# A nanobody on the helical face of an acyl-CoA thioester hydrolase

## The target and its site

The target is an acyl-CoA thioester hydrolase from Actinomycetes, possibly a single domain of it. Enzymes of this family split acyl-CoA thioesters into coenzyme A and a free acid.

Target sequence: MARFTTDVALRWSDMDVFGHVNNNKFMVLLEEARVAMMFDTAEAAGITGFREGVVVARHEVDFLLPVTVPAETRVEVWIERIGNSSFTFAYELFANDKLALKARSVMVPFNTETQRPRRVTAAERDFLERWTD

The site is mostly helical. Target residues V28, V35, A36, M38 and F39 give it a greasy surface, while E31, E32, D40 and E43 ring that surface with negative charge. Beside the helices lie target residues T6, D7, V8 and A9, with the basic R11 and K25 close by and R51 at another edge.

The binder is a nanobody, a single antibody domain that makes most of its contacts through three loops, CDR1 to CDR3. Its residues are numbered straight along the chain, not by an antibody scheme.

Starting binder sequence: DVQLQASGGGSVQAGGSLRLSCVASQNVEDIFMMGWYRQVPGSQRERVALIGSSLISYAGSVEGRFTISRDNAKNSIYLQMNNLKPEDSAVYYCRAYKGGFYWGQGTQVTVSS

Co-folded model of the target and the binder:
């Protein structure tokens, strides 16, 4: 099982006037977790294509429990699916050990010269498979 | 481009402490994520700690002993390393992500038994 796990900190200012963390803050946390996962592992595997040419085609987010501050929060990130020209991140965010959010992000590699989607390379596939769950 | 300059390495006996500093050429609040990595000769660089706007992450081998922090006024991140062990000996590198990845030059940490 290869889930990337990271603690995240929420501030009082992340809450809206109704006393719960703003939904937009969670989207920032998911991006930070995804980048943190990719930060170490892609370069070590010689993978450079994700840096300049990956776009998010789709986000799906289920907000399961409202989160208030203070909370001990963490995010788990993994690869759910690897297609020919796409791959899907999956996320679970926990607040005080309760599942508060589930999400998916469909990523599409791009060729920056042609400005068209491109296939996931064999090296990229091998890398992504290390993080499947 | 983000330029990074790491400093604060040195020699210390086991159980000692060191504090690494990394100064960025841009405001650190405008850099999406920064971190510390280390490399022992003959091995790949490994993550030690990461810091973003809300994210802080540590390698398991340093958790509880190392603390990453950010000082926006000094355009710096720090790594406070306590209870150092000989296996912590490595070249330490600062790294940033802002639309691309950027490395600083390394600073040597040597922990003697």
């Amino acid at each position: 099982m290869a889930r990337f796990t990271t603690d995240v900190a929420l501030r009082w200012s992340d809450m809206d006037v109704f006393g719960h963390v703003n939904n937009n803050k969670f989207m920032v946390l998911l991006e930070e977790a995804r980048v943190a996962m990719m930060f170490d592992t892609a370069e070590a595997a010689g993978i450079t294509g994700f840096r300049e040419g990956v776009v998010v085609a789709r986000h799906e987010v289920d907000f399961l429990l409202p989160v208030t501050v203070p909370a001990e929060t963490r995010v788990e990130v993994w690869i759910e699916r690897i297609g020919n020209s796409s791959f899907t991140f999956a996320y679970e965010l926990f607040a005080n050990d309760k599942l508060a959010l589930k999400a998916r992000s469909v990523m599409v590699p791009f060729n920056t010269e042609t400005q068209r989607p491109r296939r996931v390379t064999a090296a990229e596939r091998d890398f992504l498979e290390r993080w499947t769950d | 481009d983000v330029q990074l300059q790491a400093s604060g390495g040195g020699s210390v006996q086991a159980g000692g402490s060191l504090r690494l500093s990394c100064v960025a050429s841009q405001n650190v609040e405008d850099i999406f994520m920064m971190g510390w990595y280390r490399q022992v000769p003959g091995s790949q660089r490994e993550r030690v700690a990461l810091i973003g706007s809300s994210l802080i992450s540590y390698a398991g081998s340093v958790e509880g002993r190392f603390t990453i922090s950010r000082d926006n006024a000094k355009n710096s991140i720090y790594l406070q390393m306590n209870n150092l062990k000989p296996e912590d000996s490595a070249v330490y590198y600062c790294r940033a992500y802002k639309g691309g990845f950027y490395w600083g030059q390394g600073t040597q940490v040597t922990v003697s038994s």

At the start, binder residues F32 and M33 (CDR1), L50 and L55 (CDR2) and Y97 and F101 (CDR3) cover the greasy patch. Binder R47 forms a salt bridge with target D40, and binder R95 forms one with target E43. CDR2 also hydrogen-bonds to target A9 and E32.

Every structure and every outcome here is computed by a prediction model; nothing has been measured in the laboratory. Each trial alters the best design so far, called the baseline, and a change is carried forward only if it ranks better.

## Trial 1: A to V at position 96, F to W at position 101

Predicted binding is unchanged, and the baseline stays. Both positions are in CDR3. Alanine 96 only grazes target F39, and valine does no more. Phenylalanine 101 packs on target F39 and R51, and tryptophan covers the same two residues. Elsewhere, the side chain of binder S54 loses its hydrogen bond to the backbone of target A9. Tryptophan probably stands in well because it is also large and aromatic.

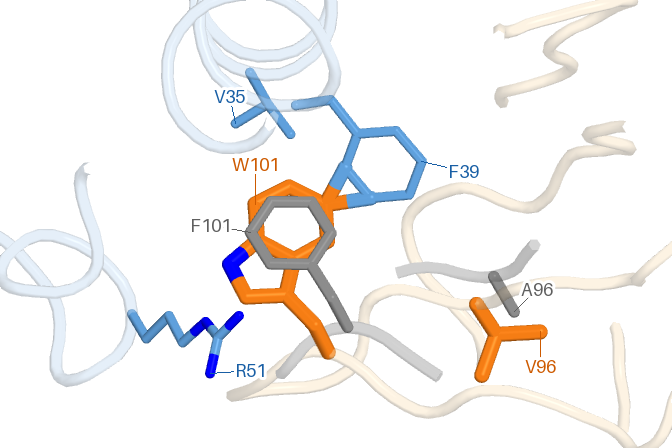
A to V at position 96 and F to W at position 101, with the old side chains in gray, the new ones in orange and target residues V35, F39 and R51 in blue. Only one of the repeated predictions is pictured each time, with dashes for its possible hydrogen bonds; some don't hold up in repeat predictions, and the text doesn't count them.

## Trial 2: L to R at position 55

Predicted binding is far weaker, so leucine stays. In the baseline, this CDR2 leucine packs on target T6, E32 and A36, and its backbone hydrogen-bonds to E32. With arginine the model finds no placement it trusts, leaving no new contacts to interpret. A likely reason is that a long, charged side chain is a poor replacement for a greasy one here, even with the acidic E32 nearby.

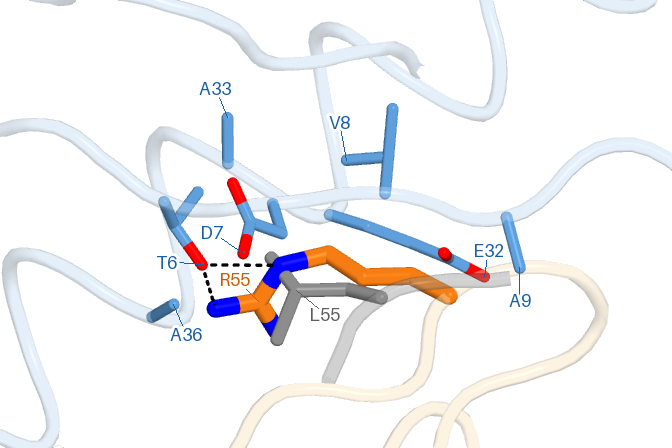
L to R at position 55, near target residues T6, V8, E32 and A36.

## Trial 3: R to K at position 95

Predicted binding is stronger, and lysine joins the baseline. In CDR3, arginine 95 hydrogen-bonds through its side chain to the backbone of target F39 and forms a salt bridge with target E43. Lysine keeps the hydrogen bond and packs on F39, but gives up the salt bridge. Further away, binder F101 now reaches target M38, binder E63 no longer sits close to the like-charged D7, and binder L55 loses its contact with A36. With gains and losses so mixed, the contacts do not settle why lysine does better.

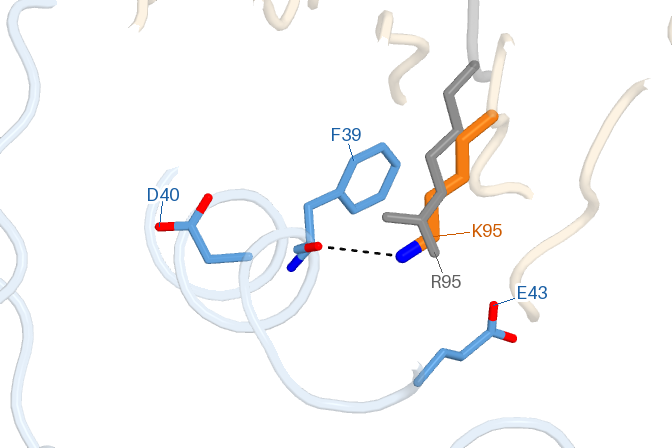
R to K at position 95, beside target residues F39, D40 and E43.

## Trial 4: L to F at position 50, F to L at position 101

Predicted binding is far weaker, and neither change is kept. Leucine 50, in CDR2, packs on target A36 and F39. Phenylalanine 101 packs on target M38, F39 and E43. The altered design has no reliable modelled pose. The pair adds bulk at one position and removes an aromatic ring at the other; either could be costly, and this trial cannot say which is.

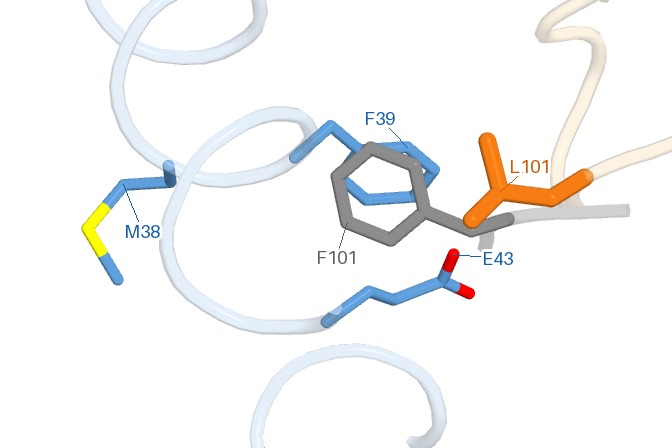
F to L at position 101, one of this trial's two changes, with target residues M38, F39 and E43.

## Trial 5: S to N at position 53, F to Q at position 101

Predicted binding is again far weaker, and the baseline stands. Serine 53, in CDR2, hydrogen-bonds to target E32 through its side chain, while its backbone bonds to R11 and E32. Phenylalanine 101 still covers M38, F39 and E43. No trustworthy pose emerges for the new pair. Glutamine is polar and lacks a ring to lay against M38 and F39, which may explain much of the loss, but the part played by asparagine is unknown.

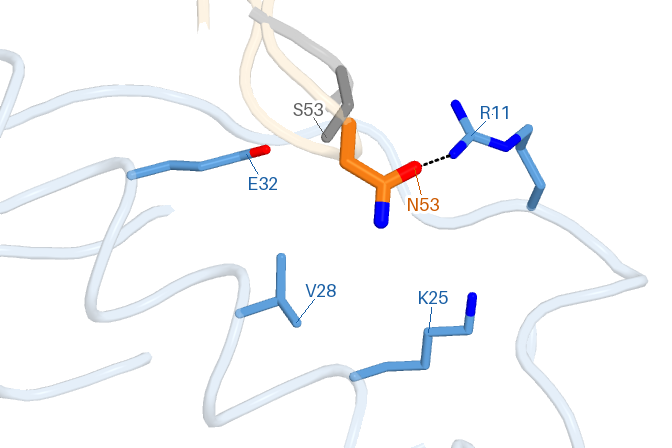
S to N at position 53, one of this trial's two changes, with target residues R11, K25, V28 and E32.

## Trial 6: G to V at position 52, L to Q at position 55

Predicted binding is far weaker, and both changes are dropped. Glycine 52 hardly meets the target, just brushing E32. Leucine 55 packs on target T6 and E32 and holds E32 through its backbone. The model gives no dependable pose for the variant. Glutamine puts a polar group where leucine offered a greasy one, a plausible cause, though the added bulk of valine 52 could matter as much.

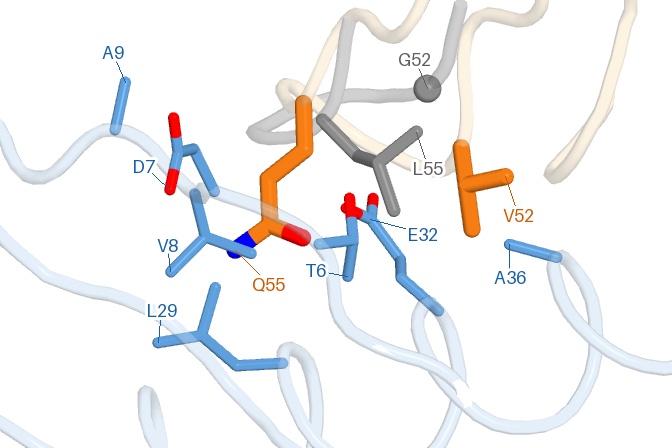
G to V at position 52 and L to Q at position 55, laid onto the earlier design's pose, near target residues T6, V8, E32 and A36.

## Trial 7: Y to F at position 97, F to R at position 101

Predicted binding is about the same, so the baseline is not replaced. Tyrosine 97, in CDR3, packs on target V35 and F39; phenylalanine packs on V35 and D40 instead. Arginine 101 gives up M38 and F39 but forms a salt bridge with target E43, despite sitting near the like-charged R51. Binder M33 also loses its packing on A36 and F39. The new salt bridge may offset the lost greasy contact.

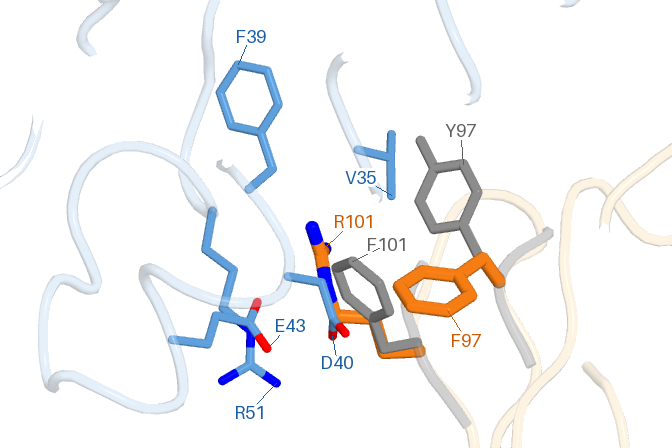
Y to F at position 97 and F to R at position 101, with the old binder laid onto the new pose and target residues V35, F39, D40, E43 and R51.

## Trial 8: S to T at position 54, K to I at position 95

Predicted binding is stronger, and both changes enter the baseline. Serine 54, in CDR2, bonds to target K25 through its side chain and to A9 and E32 through its backbone. Threonine keeps the backbone bond to E32 and adds one from its side chain, but loses A9 and K25. Isoleucine 95 drops lysine's hydrogen bond to the F39 backbone and keeps the packing on F39. A greasy side chain plausibly suits that aromatic neighbor, but the two changes are not separated.

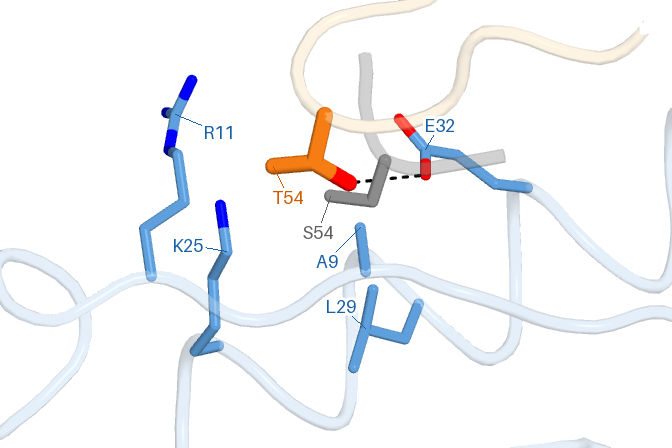
S to T at position 54, one of this trial's two changes, with target residues A9, K25, L29 and E32.

## Trial 9: F to L at position 32, F to A at position 101

Predicted binding is far weaker, and the baseline stays. Phenylalanine 32, in CDR1, packs on target V28, E31, E32 and V35; leucine keeps all but V28. The loss of contact is greater at position 101, where phenylalanine touches M38, F39, E43 and R51 and alanine touches only F39. Alanine is probably too small to fill the space, although the change at 32 may contribute.

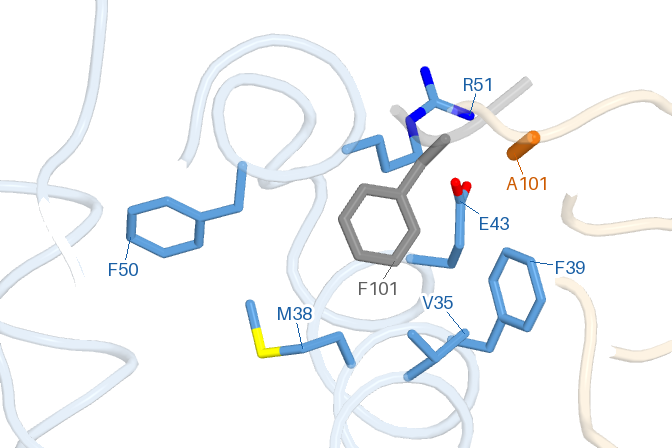
F to A at position 101, one of this trial's two changes, with target residues M38, F39, E43 and R51.

## Trial 10: S to I at position 53, G to L at position 100

Predicted binding is stronger, and both changes are carried forward. Serine 53 bonds to target E32 through both side chain and backbone. Isoleucine keeps only the backbone bond and packs on target V28. In CDR3, glycine 100 barely meets R51, whereas leucine packs on target E52. Binder T54 also gains a side-chain hydrogen bond to the A9 backbone. Added greasy contact, as between isoleucine and V28, may drive the gain, but the share of each change is unknown.

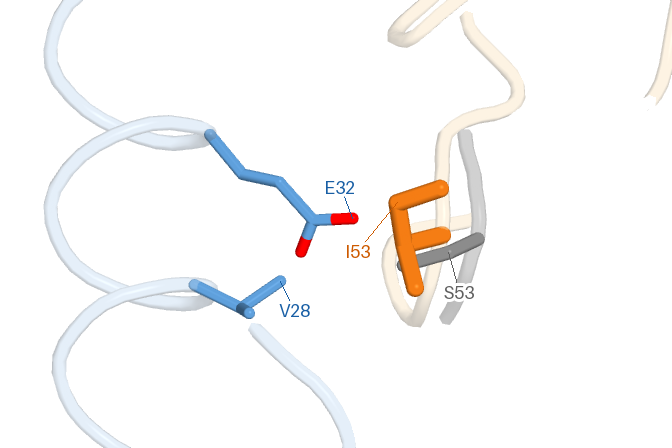
S to I at position 53, one of this trial's two changes, with target residues V28 and E32.

## Trial 11: T to E at position 54

Predicted binding is weaker, and threonine stays. Its side chain hydrogen-bonds to target E32 and to the backbone of A9, and it packs on L29. Glutamate forms salt bridges with target R11 and K25 and packs on V28 and L29, yet loses both side-chain hydrogen bonds. It also comes close to target D14, and repulsion between the two negative charges may help cancel the benefit of the salt bridges.

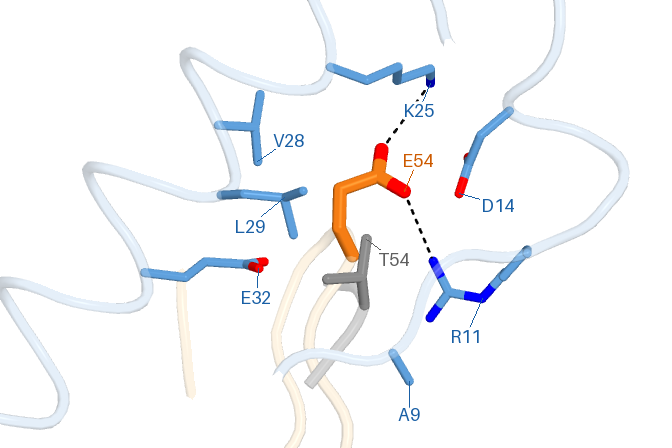
T to E at position 54, among target residues A9, R11, D14, K25 and E32.

## Trial 12: L to F at position 50

Predicted binding is far weaker, and leucine is retained. Leucine 50 packs on target A36 alone; phenylalanine packs on A36, F39 and D40. More contact at this position does not mean a better interface: binder Y37 loses its hydrogen bond to D40, and binder Y97 loses its packing on F39. The larger ring probably disturbs its neighbors. This trial tests the change alone, so it may also account for the loss in trial 4, though it does not clear leucine at 101.

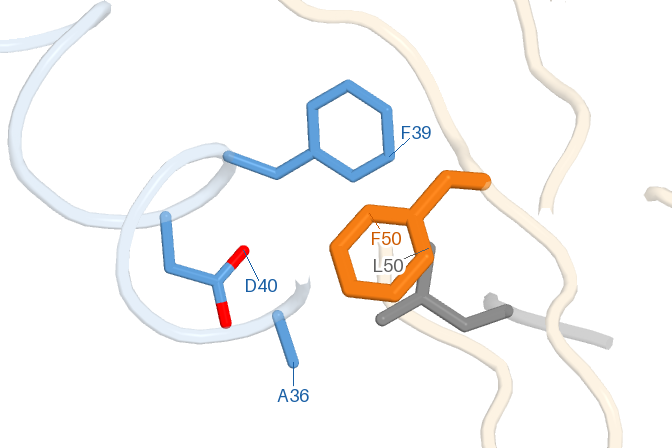
L to F at position 50, with target residues A36, F39 and D40.

## Trial 13: I to L at position 53, L to F at position 55

Predicted binding is weaker, and neither change is adopted. Leucine 53 repeats isoleucine's contacts, packing on target V28 and bonding to E32 through its backbone. Phenylalanine 55 packs on V8, A9 and E32, but the backbone bond from position 55 to E32 is gone. Binder T54 also loses its bond to the A9 backbone. The bulkier ring may shift this loop, though the change at 53 cannot be ruled out.

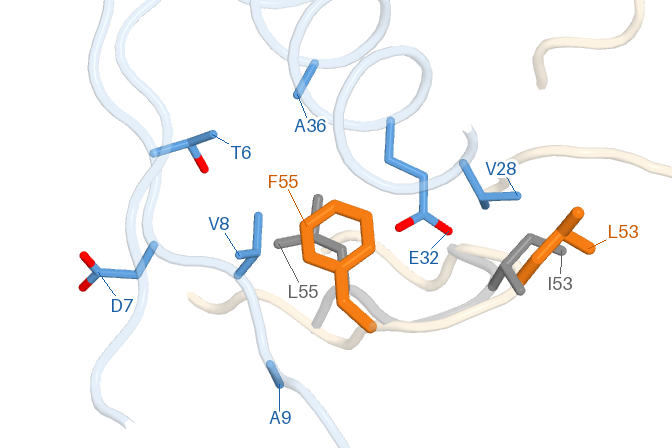
I to L at position 53 and L to F at position 55, with target residues V8, A9, V28 and E32.

## Trial 14: T to W at position 54, Y to L at position 97

Predicted binding is far weaker, and the baseline holds. Threonine 54 bonds to target A9 and E32 and packs on L29, while tyrosine 97 packs on V35 and F39. The model cannot place the variant with confidence. Tryptophan is far larger than threonine and may not fit, but the loss of the aromatic ring at 97 could also be to blame.

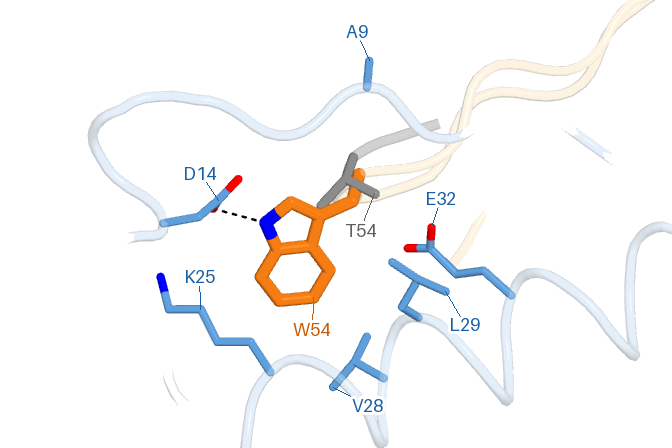
T to W at position 54, one of this trial's two changes, with target residues A9, K25, L29 and E32.

## Trial 15: G to N at position 52

Predicted binding is weaker, and glycine stays. Asparagine gains a hydrogen bond to target E32, which glycine barely touches. Around it, however, binder F32 loses V35, L50 loses A36, and T54 loses its bond to the A9 backbone. Adding a side chain where there was none probably unsettles these neighbors.

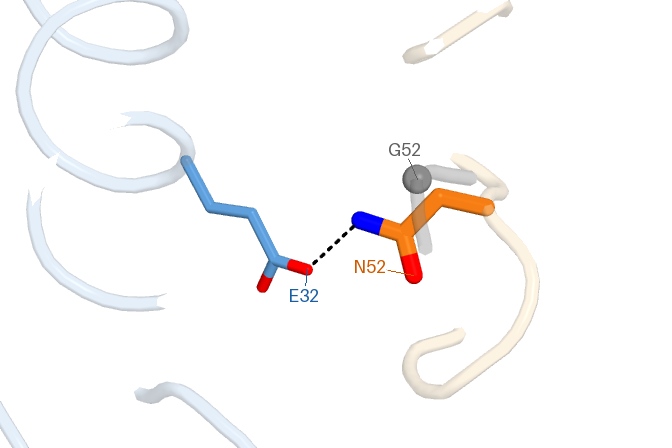
G to N at position 52, beside target residue E32.

## Trial 16: T to S at position 54

Predicted binding is essentially level, so threonine remains. Serine keeps the backbone bond to target E32 and reaches K25, but loses the side-chain bonds to E32 and the A9 backbone, along with the packing on L29. Both residues are small and carry a hydroxyl group, which may be why the model hardly distinguishes them.

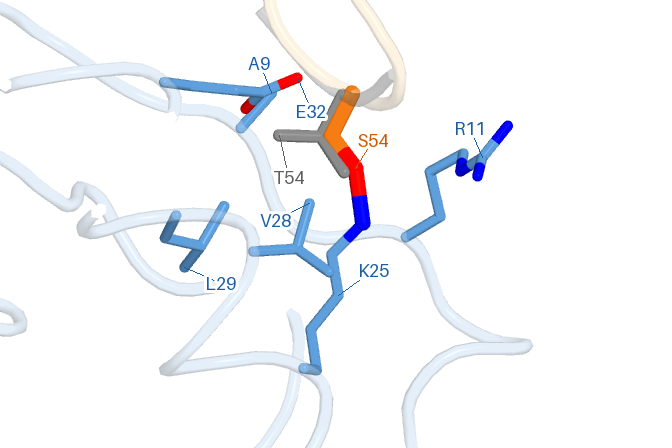
T to S at position 54, with target residues A9, K25, L29 and E32.

## Trial 17: M to S at position 33, I to M at position 53

Predicted binding is weaker, and both changes are rejected. Methionine 33, in CDR1, packs on target E32 and V35; serine only grazes V35. Methionine 53 keeps isoleucine's packing on V28 and backbone bond to E32. The contacts therefore point toward position 33, where a small polar residue replaces a large greasy one, but the pair was not split.

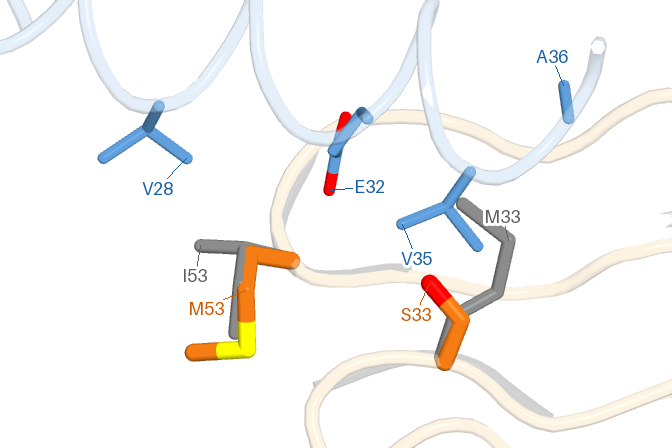
M to S at position 33 and I to M at position 53, with target residues V28, E32 and V35.

## Trial 18: Y to H at position 97

Predicted binding is weaker, and tyrosine stays. Histidine still packs on target V35 and F39, so the direct contacts explain little. The one recorded loss is the bond from binder T54 to the A9 backbone. Histidine is smaller and more polar than tyrosine, which may suit this greasy spot less well.

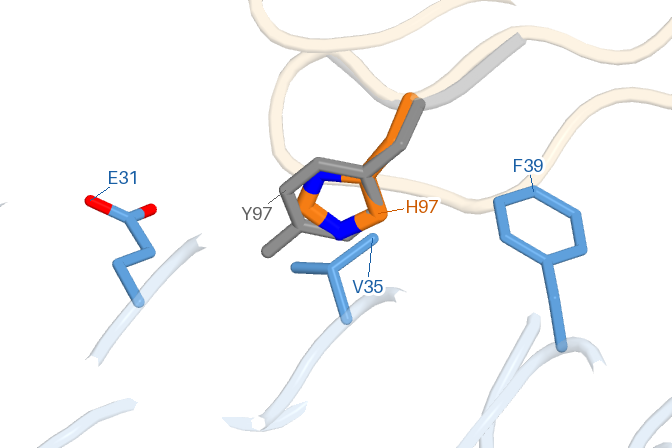
Y to H at position 97, with target residues E31, V35 and F39.

## The final design

The best design is the baseline set in trial 10. It differs from the start at four positions: isoleucine at 53, threonine at 54, isoleucine at 95 and leucine at 100. Its predicted binding is far stronger than that of the start, and its modelled interface is confident.

Final binder sequence: DVQLQASGGGSVQAGGSLRLSCVASQNVEDIFMMGWYRQVPGSQRERVALIGITLISYAGSVEGRFTISRDNAKNSIYLQMNNLKPEDSAVYYCIAYKGLFYWGQGTQVTVSS

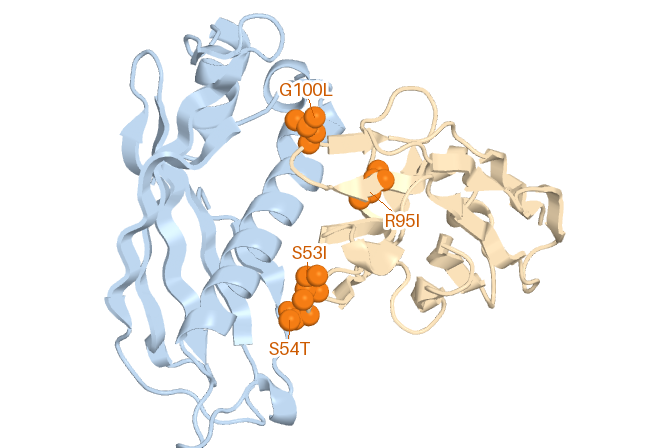
The whole final complex, with the target in pale blue, the binder in pale orange and the side chains that differ from the start as orange spheres.

## What this target wants from a binder

The predictions favor a greasy core fitted closely to target V28, V35, A36 and F39. Leucine suits position 50, where phenylalanine alone is costly. Leucine also suits 55: arginine alone fails badly, and glutamine and phenylalanine do worse within pairs. Methionine at 33 looks useful, but serine was tried only alongside another change.

In CDR3, position 95 does not need its salt bridge to E43. Lysine beats arginine, and isoleucine arrives with a further gain, though in a pair. Tyrosine at 97 is preferred to histidine; phenylalanine is tolerated in a pair. At 101 a large side chain seems to matter: tryptophan and arginine hold level in pairs, while leucine, glutamine and alanine all appear in pairs that fall far behind.

Position 54 favors a small hydroxyl residue, either serine or threonine, over glutamate. Glycine at 52 is better than asparagine. Isoleucine at 53 and leucine at 100 arrived together, so their separate value is open. Binder R47, paired with target D40, was never varied.

What to avoid, on these predictions, is charge at 55, extra bulk at 50 and any assumption that a new hydrogen bond or salt bridge will repay disturbed neighbors.